User: The target is the BREX-3 system P-loop-containing protein BrxF, from Bacillaceae.

Target sequence: MDLYILEKEMALMHNWWHKLIFICASNELGTIEIGEKIATLNEDIYTVNLNLIMSETLVNISEEKYPLYVEEVTRETFDNPFKIYLLQHIDVLFDPVIKINPIRLLENISKKSKLIVIWPGEYKNNQLVYAQEGHPEYFLSGSFEGKVILI

Starting minibinder: GVEEVRRLLKRMLAIVESAPGPEALDKEEVQKLARQAQELLERMKGDPENREIVQALLYMIEDLRAAADDGDLEGARSILARALFVVKRIQ

Model: Every structure and binding effect here is a computed prediction, with nothing measured.

User: Binder loop residue D72 touches target I32. Is the effect of D72→P on affinity positive, negative or null?

Model: Negative, in the prediction. Proline still touches I32, so contacts don't explain the drop; it may constrain the loop unfavorably.

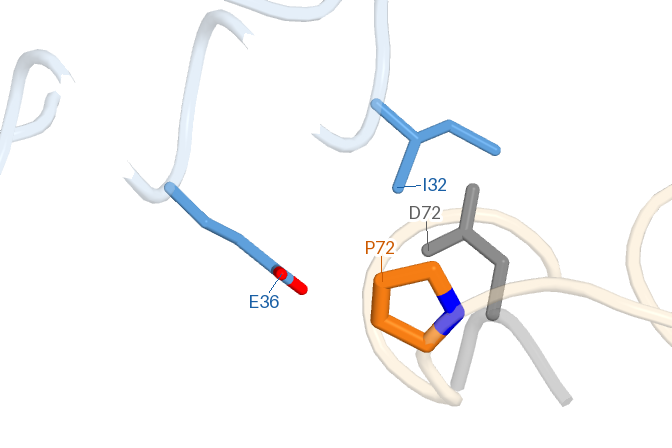
D72→P (old side chain gray, new orange) near target I32 and E36 (blue). Throughout, dashed lines are the polar contacts of just the one model drawn; the discussion ignores those that don't recur across predictions.

User: A81, in binder helix 4, rests against target L52. Does A81→K make a better binder?

Model: No, a far worse one is predicted. The variant has no reliable placement on the target, perhaps because a long, charged side chain cannot fit here.

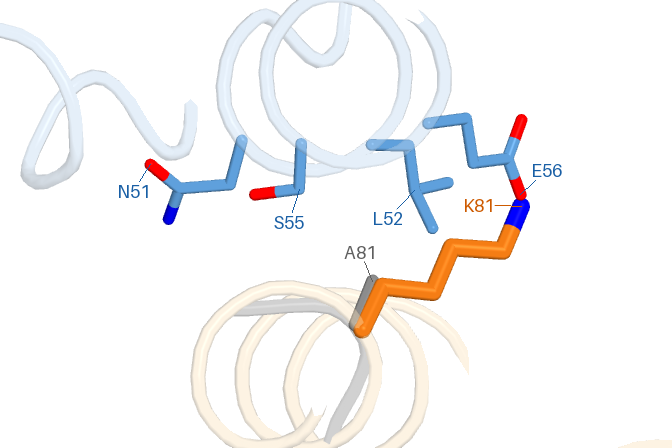
A81→K overlaid on the starting pose, near target L52, S55 and E56.

User: F85, also in helix 4, contacts target S55, L58, V59, Y66, V92 and V97. F85→W: good or bad idea?

Model: Neither; predicted binding holds steady. Tryptophan keeps those contacts, reaches D95 and I98, and hydrogen-bonds to Y66. This largely hydrophobic patch seems to accept a bigger ring without rewarding it, so F85 stays.

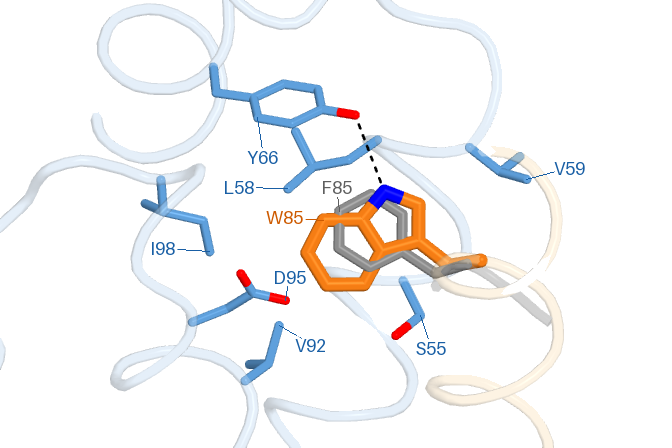
F85→W among target L58, V59, Y66 and I98.

User: Q55, in binder helix 3, has no consistent target contact. What is the effect of Q55→I?

Model: Positive, as modelled, making this the current lead. Isoleucine meets target P136, whose nonpolar ring probably suits it. Binder E52 also reaches P136, and binder Y59 hydrogen-bonds to target Q132.

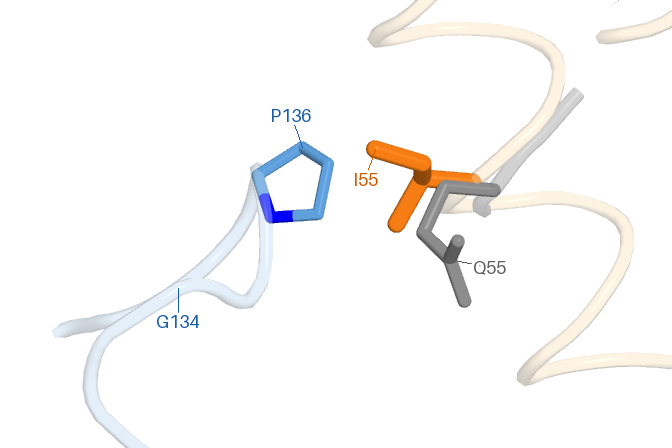
Q55→I beside target G134 and P136.

User: R82, in helix 4, lies against target N51, D91 and V92 and forms a salt bridge with E137. Does R82→H improve the binder?

Model: No, it is predicted to be much worse. Histidine retains D91 and V92 but loses N51 and the salt bridge, probably being too short and mostly uncharged.

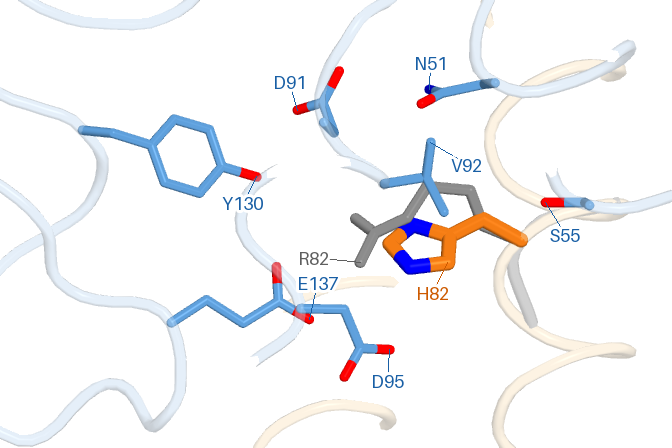
R82→H near target N51, D91, V92 and E137.

User: And R82→V, replacing that same salt-bridging arginine: good or bad idea?

Model: Bad; computed binding drops sharply. Valine touches only target N51, and binder Y59, E74 and K88 lose hydrogen bonds. Arginine's reach and charge may steady the wider interface.

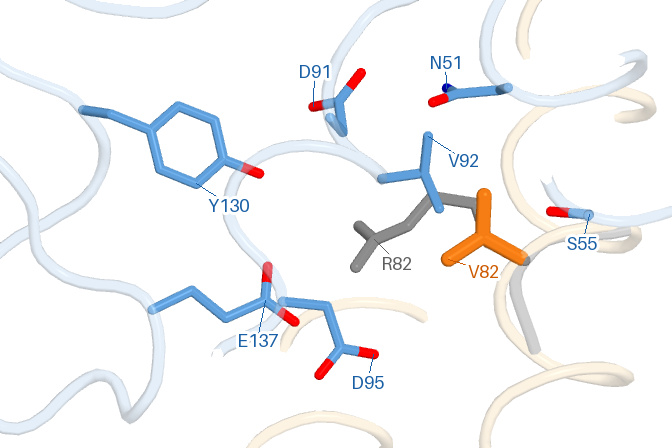
R82→V near target N51, D91, V92 and E137.

User: K88, in helix 4, touches target V59 and hydrogen-bonds to its backbone and to N60. Which way does K88→D move affinity?

Model: Steeply down, in the prediction. Aspartate only grazes V59 and makes neither bond. It is short and cannot donate a hydrogen bond to a backbone carbonyl as lysine can.

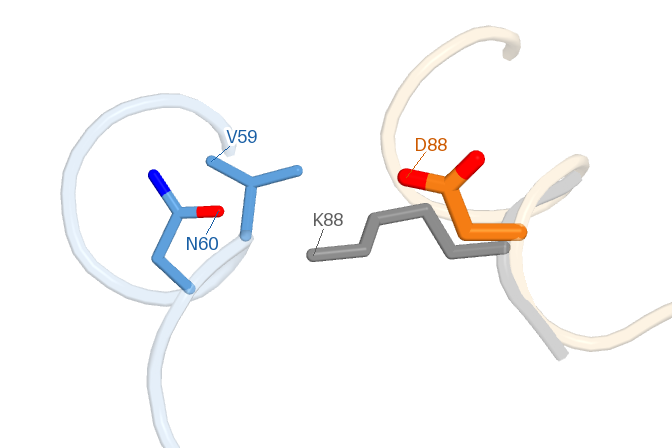
K88→D beside target V59 and N60.

User: A56, in helix 3, just brushes target P136. Does A56→Q make a better binder?

Model: Yes, the prediction improves, and this becomes the current lead, with I55 retained. Glutamine lies against target P136 and E137 and hydrogen-bonds to D95 and E137, plausibly bridging a gap that alanine leaves.

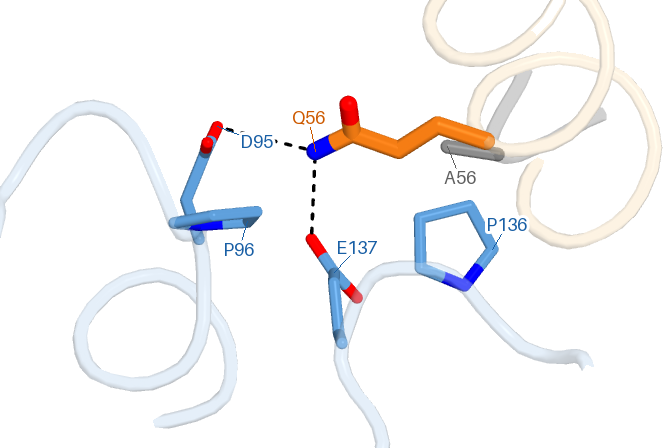
A56→Q near target D95, P136 and E137.

User: Binder A81 now lightly touches target L52 and S55. A81→M: good or bad idea?

Model: Bad; predicted affinity falls heavily. Methionine only skims target L52, S55 and E56, while binder F85 loses target I98 and binder K88 loses its bond to N60. Bulk, even uncharged, seems to displace the helix.

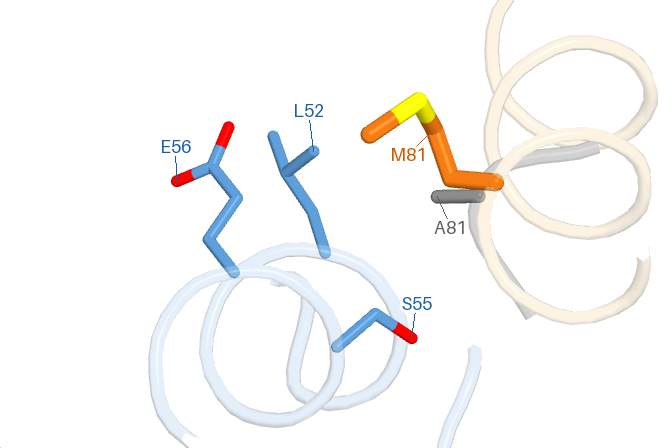
A81→M near target L52, S55 and E56.

User: Binder R82 still contacts target N51, D91, V92 and E137. What is the effect of R82→H with Q56 present?

Model: Strongly negative again, as computed. Histidine touches target V92 and hydrogen-bonds to D95, which apparently cannot replace the E137 salt bridge and arginine's broader contact.

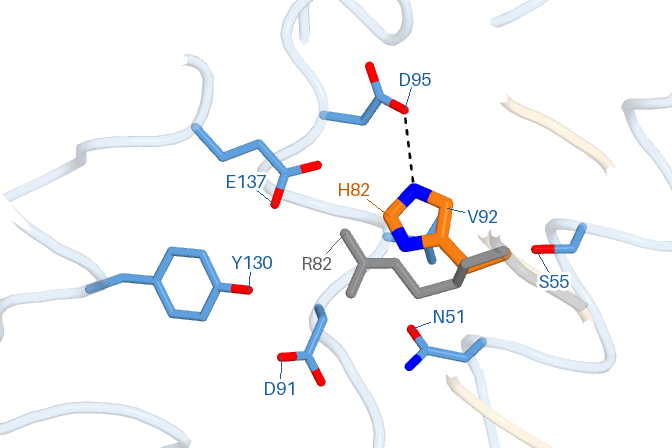
R82→H near target V92, D95 and E137.

User: Binder F85 currently contacts target S55, L58, V59, Y66 and I98. Does F85→T improve things?

Model: No, it is predicted to be far worse, with no dependable bound arrangement. Small, polar threonine probably leaves the hydrophobic patch uncovered.

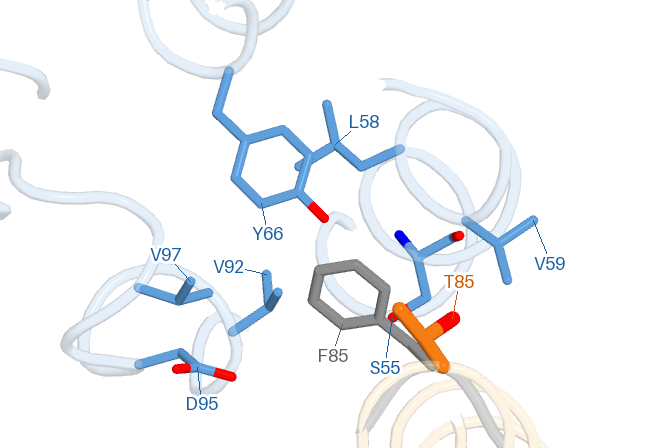
F85→T overlaid on the current lead's pose, near target L58, V59 and Y66.

User: Binder Q56 touches target P136 and hydrogen-bonds to D95 and E137. Q56→R: good or bad idea?

Model: Bad; modelled binding drops, although arginine keeps P136 and forms salt bridges with both acids. Binder Y59 loses P136 and binder K88 loses N60, but other hydrogen bonds appear, so contacts give no clear explanation.

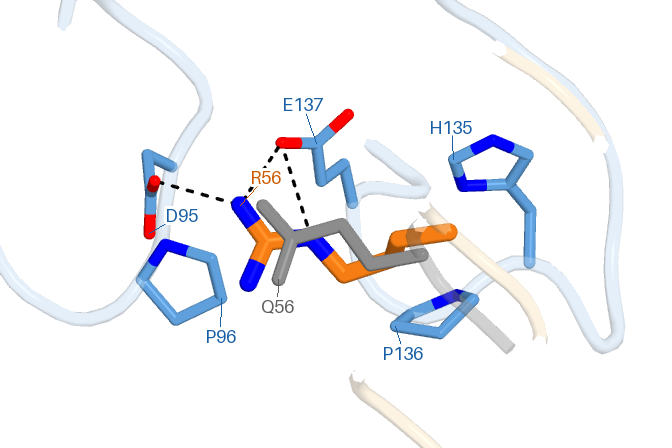
Q56→R near target D95, P136 and E137.

User: Binder A81 sits lightly against target L52 and S55. Is A81→G positive, negative or null?

Model: Negative in the prediction, though milder than lysine or methionine. The same faint contacts persist. Alanine may be small enough to fit while supporting the helix better than glycine.

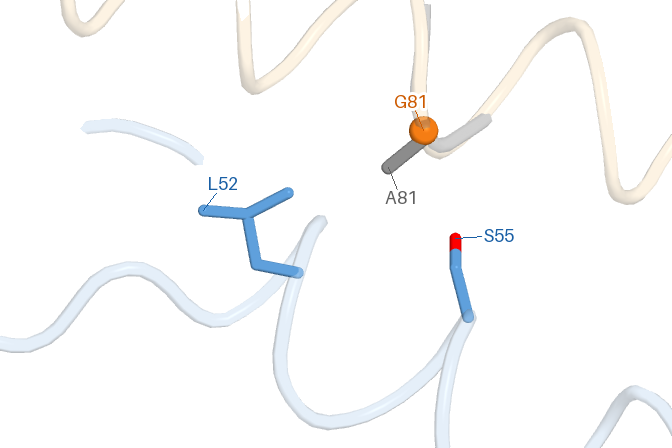
A81→G beside target L52 and S55.

User: Does Q56→M, replacing the binder's amide that bonds to target D95 and E137, make a better binder?

Model: No, predicted binding is about the same, so Q56 stays. Methionine lies against P136 and E137 without those hydrogen bonds, suggesting that filling the space matters more.

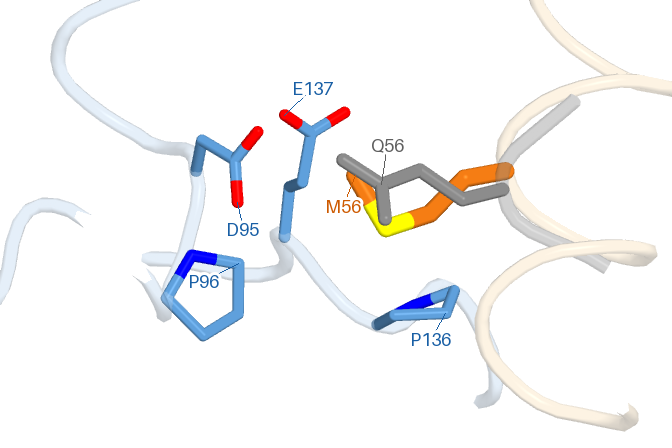
Q56→M near target D95, P136 and E137.

User: Y59, in binder helix 3, rests on target H135 and P136. Y59→L: good or bad idea?

Model: Bad; expected affinity falls sharply. Leucine keeps only H135, and binder Q56 also loses P136. The broad aromatic ring probably helps seat the helix against this target loop.

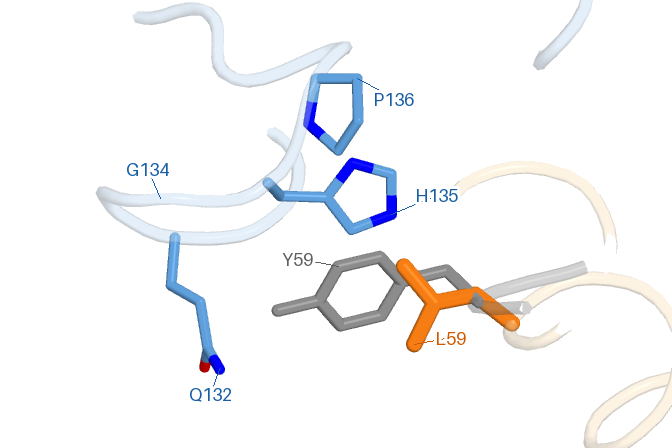
Y59→L near target Q132, H135 and P136.

User: Binder F85 covers target S55, L58, V59, Y66 and I98. What is the effect of F85→Y?

Model: Negative, as modelled. Tyrosine hydrogen-bonds to target D95 and keeps the other contacts except I98. Its hydroxyl may be costly to bury or may shift the ring.

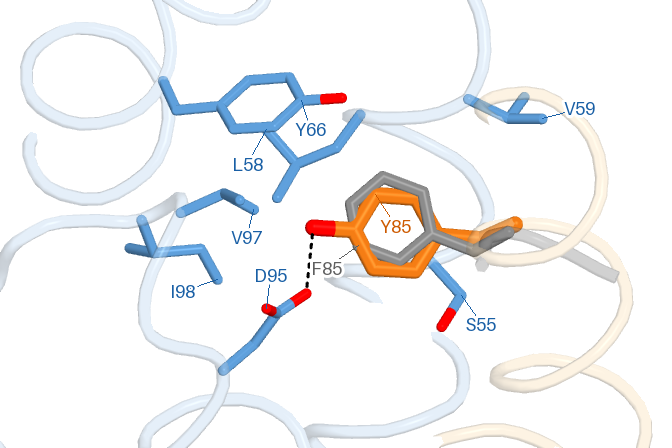
F85→Y near target Y66, D95 and I98.

User: Binder Q56 contacts target D95, P136 and E137. Does Q56→L improve the binder?

Model: No, it is essentially no different in the prediction, and glutamine stays. Leucine covers P136 and E137 as methionine does, again suggesting the hydrogen bonds are dispensable.

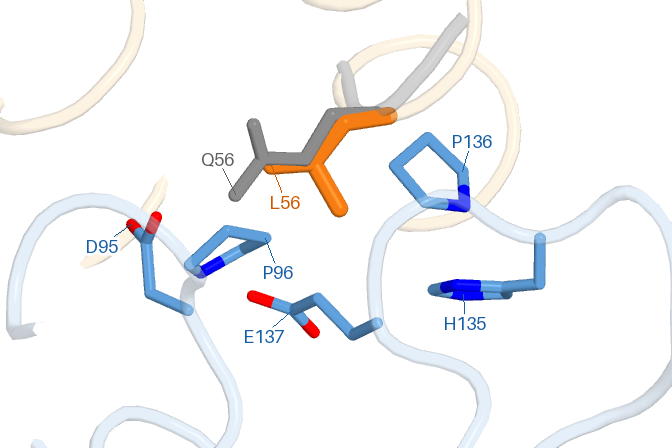
Q56→L near target D95, P136 and E137.

User: S78, in helix 4, hydrogen-bonds to target N51 and touches H89. S78→G: good or bad idea?

Model: Good; predicted affinity rises greatly, giving a new current lead. Glycine only grazes target N49, N51 and L52, but binder E74 gains a backbone hydrogen bond to N49, and binder Y59 bonds to Q132. Removing the side chain may let the helix settle closer, even though binder D63 now nears the like-charged target D91.

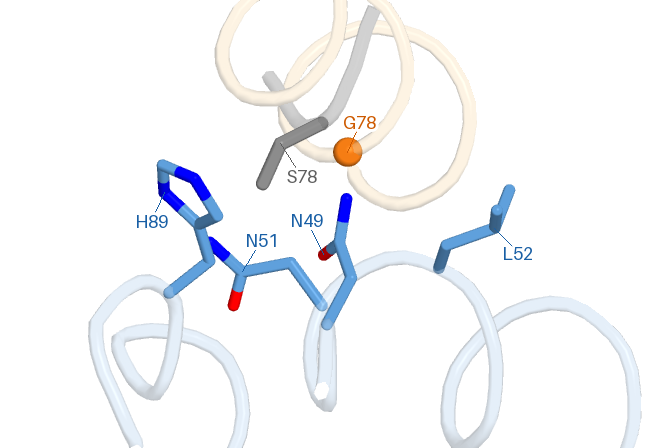
S78→G near target N49, N51, L52 and H89.

User: Which design is best overall, and what does this target want?

Model: The best carries Q55→I + A56→Q + S78→G. It is predicted to bind far better than the start, with a confidently modelled interface.

Final sequence: GVEEVRRLLKRMLAIVESAPGPEALDKEEVQKLARQAQELLERMKGDPENREIVIQLLYMIEDLRAAADDGDLEGARGILARALFVVKRIQ

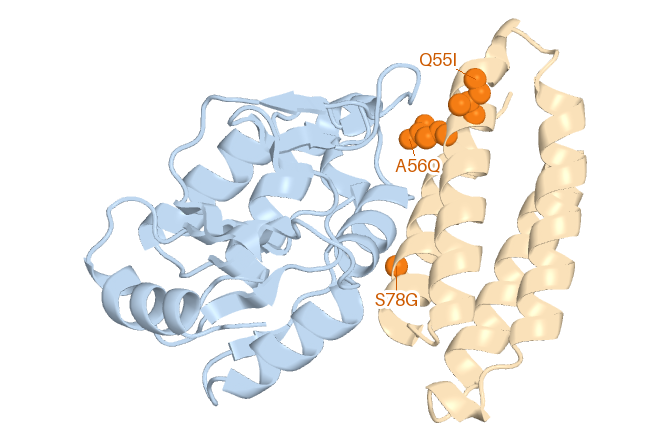
The final complex, with target pale blue, binder pale orange and mutated side chains as orange spheres.

On binder helix 4, the predictions favor phenylalanine or tryptophan at 85 over target L58, V59 and Y66, arginine at 82 reaching target E137, and lysine at 88 bonding to target V59 and N60. Near target N51 and L52, they favor small residues: glycine at 78 and alanine at 81.

On binder helix 3, they favor surrounding target P136 with isoleucine at 55, tyrosine at 59 and a medium-sized neutral side chain at 56, whether glutamine, methionine or leucine.

They disfavor bulk or glycine at binder position 81, shorter residues at 82, threonine or tyrosine at 85, aspartate at 88, leucine at 59, proline at 72 and arginine at 56. Extra hydrogen bonds or salt bridges alone do not guarantee better predicted binding; a close fit appears to matter at least as much.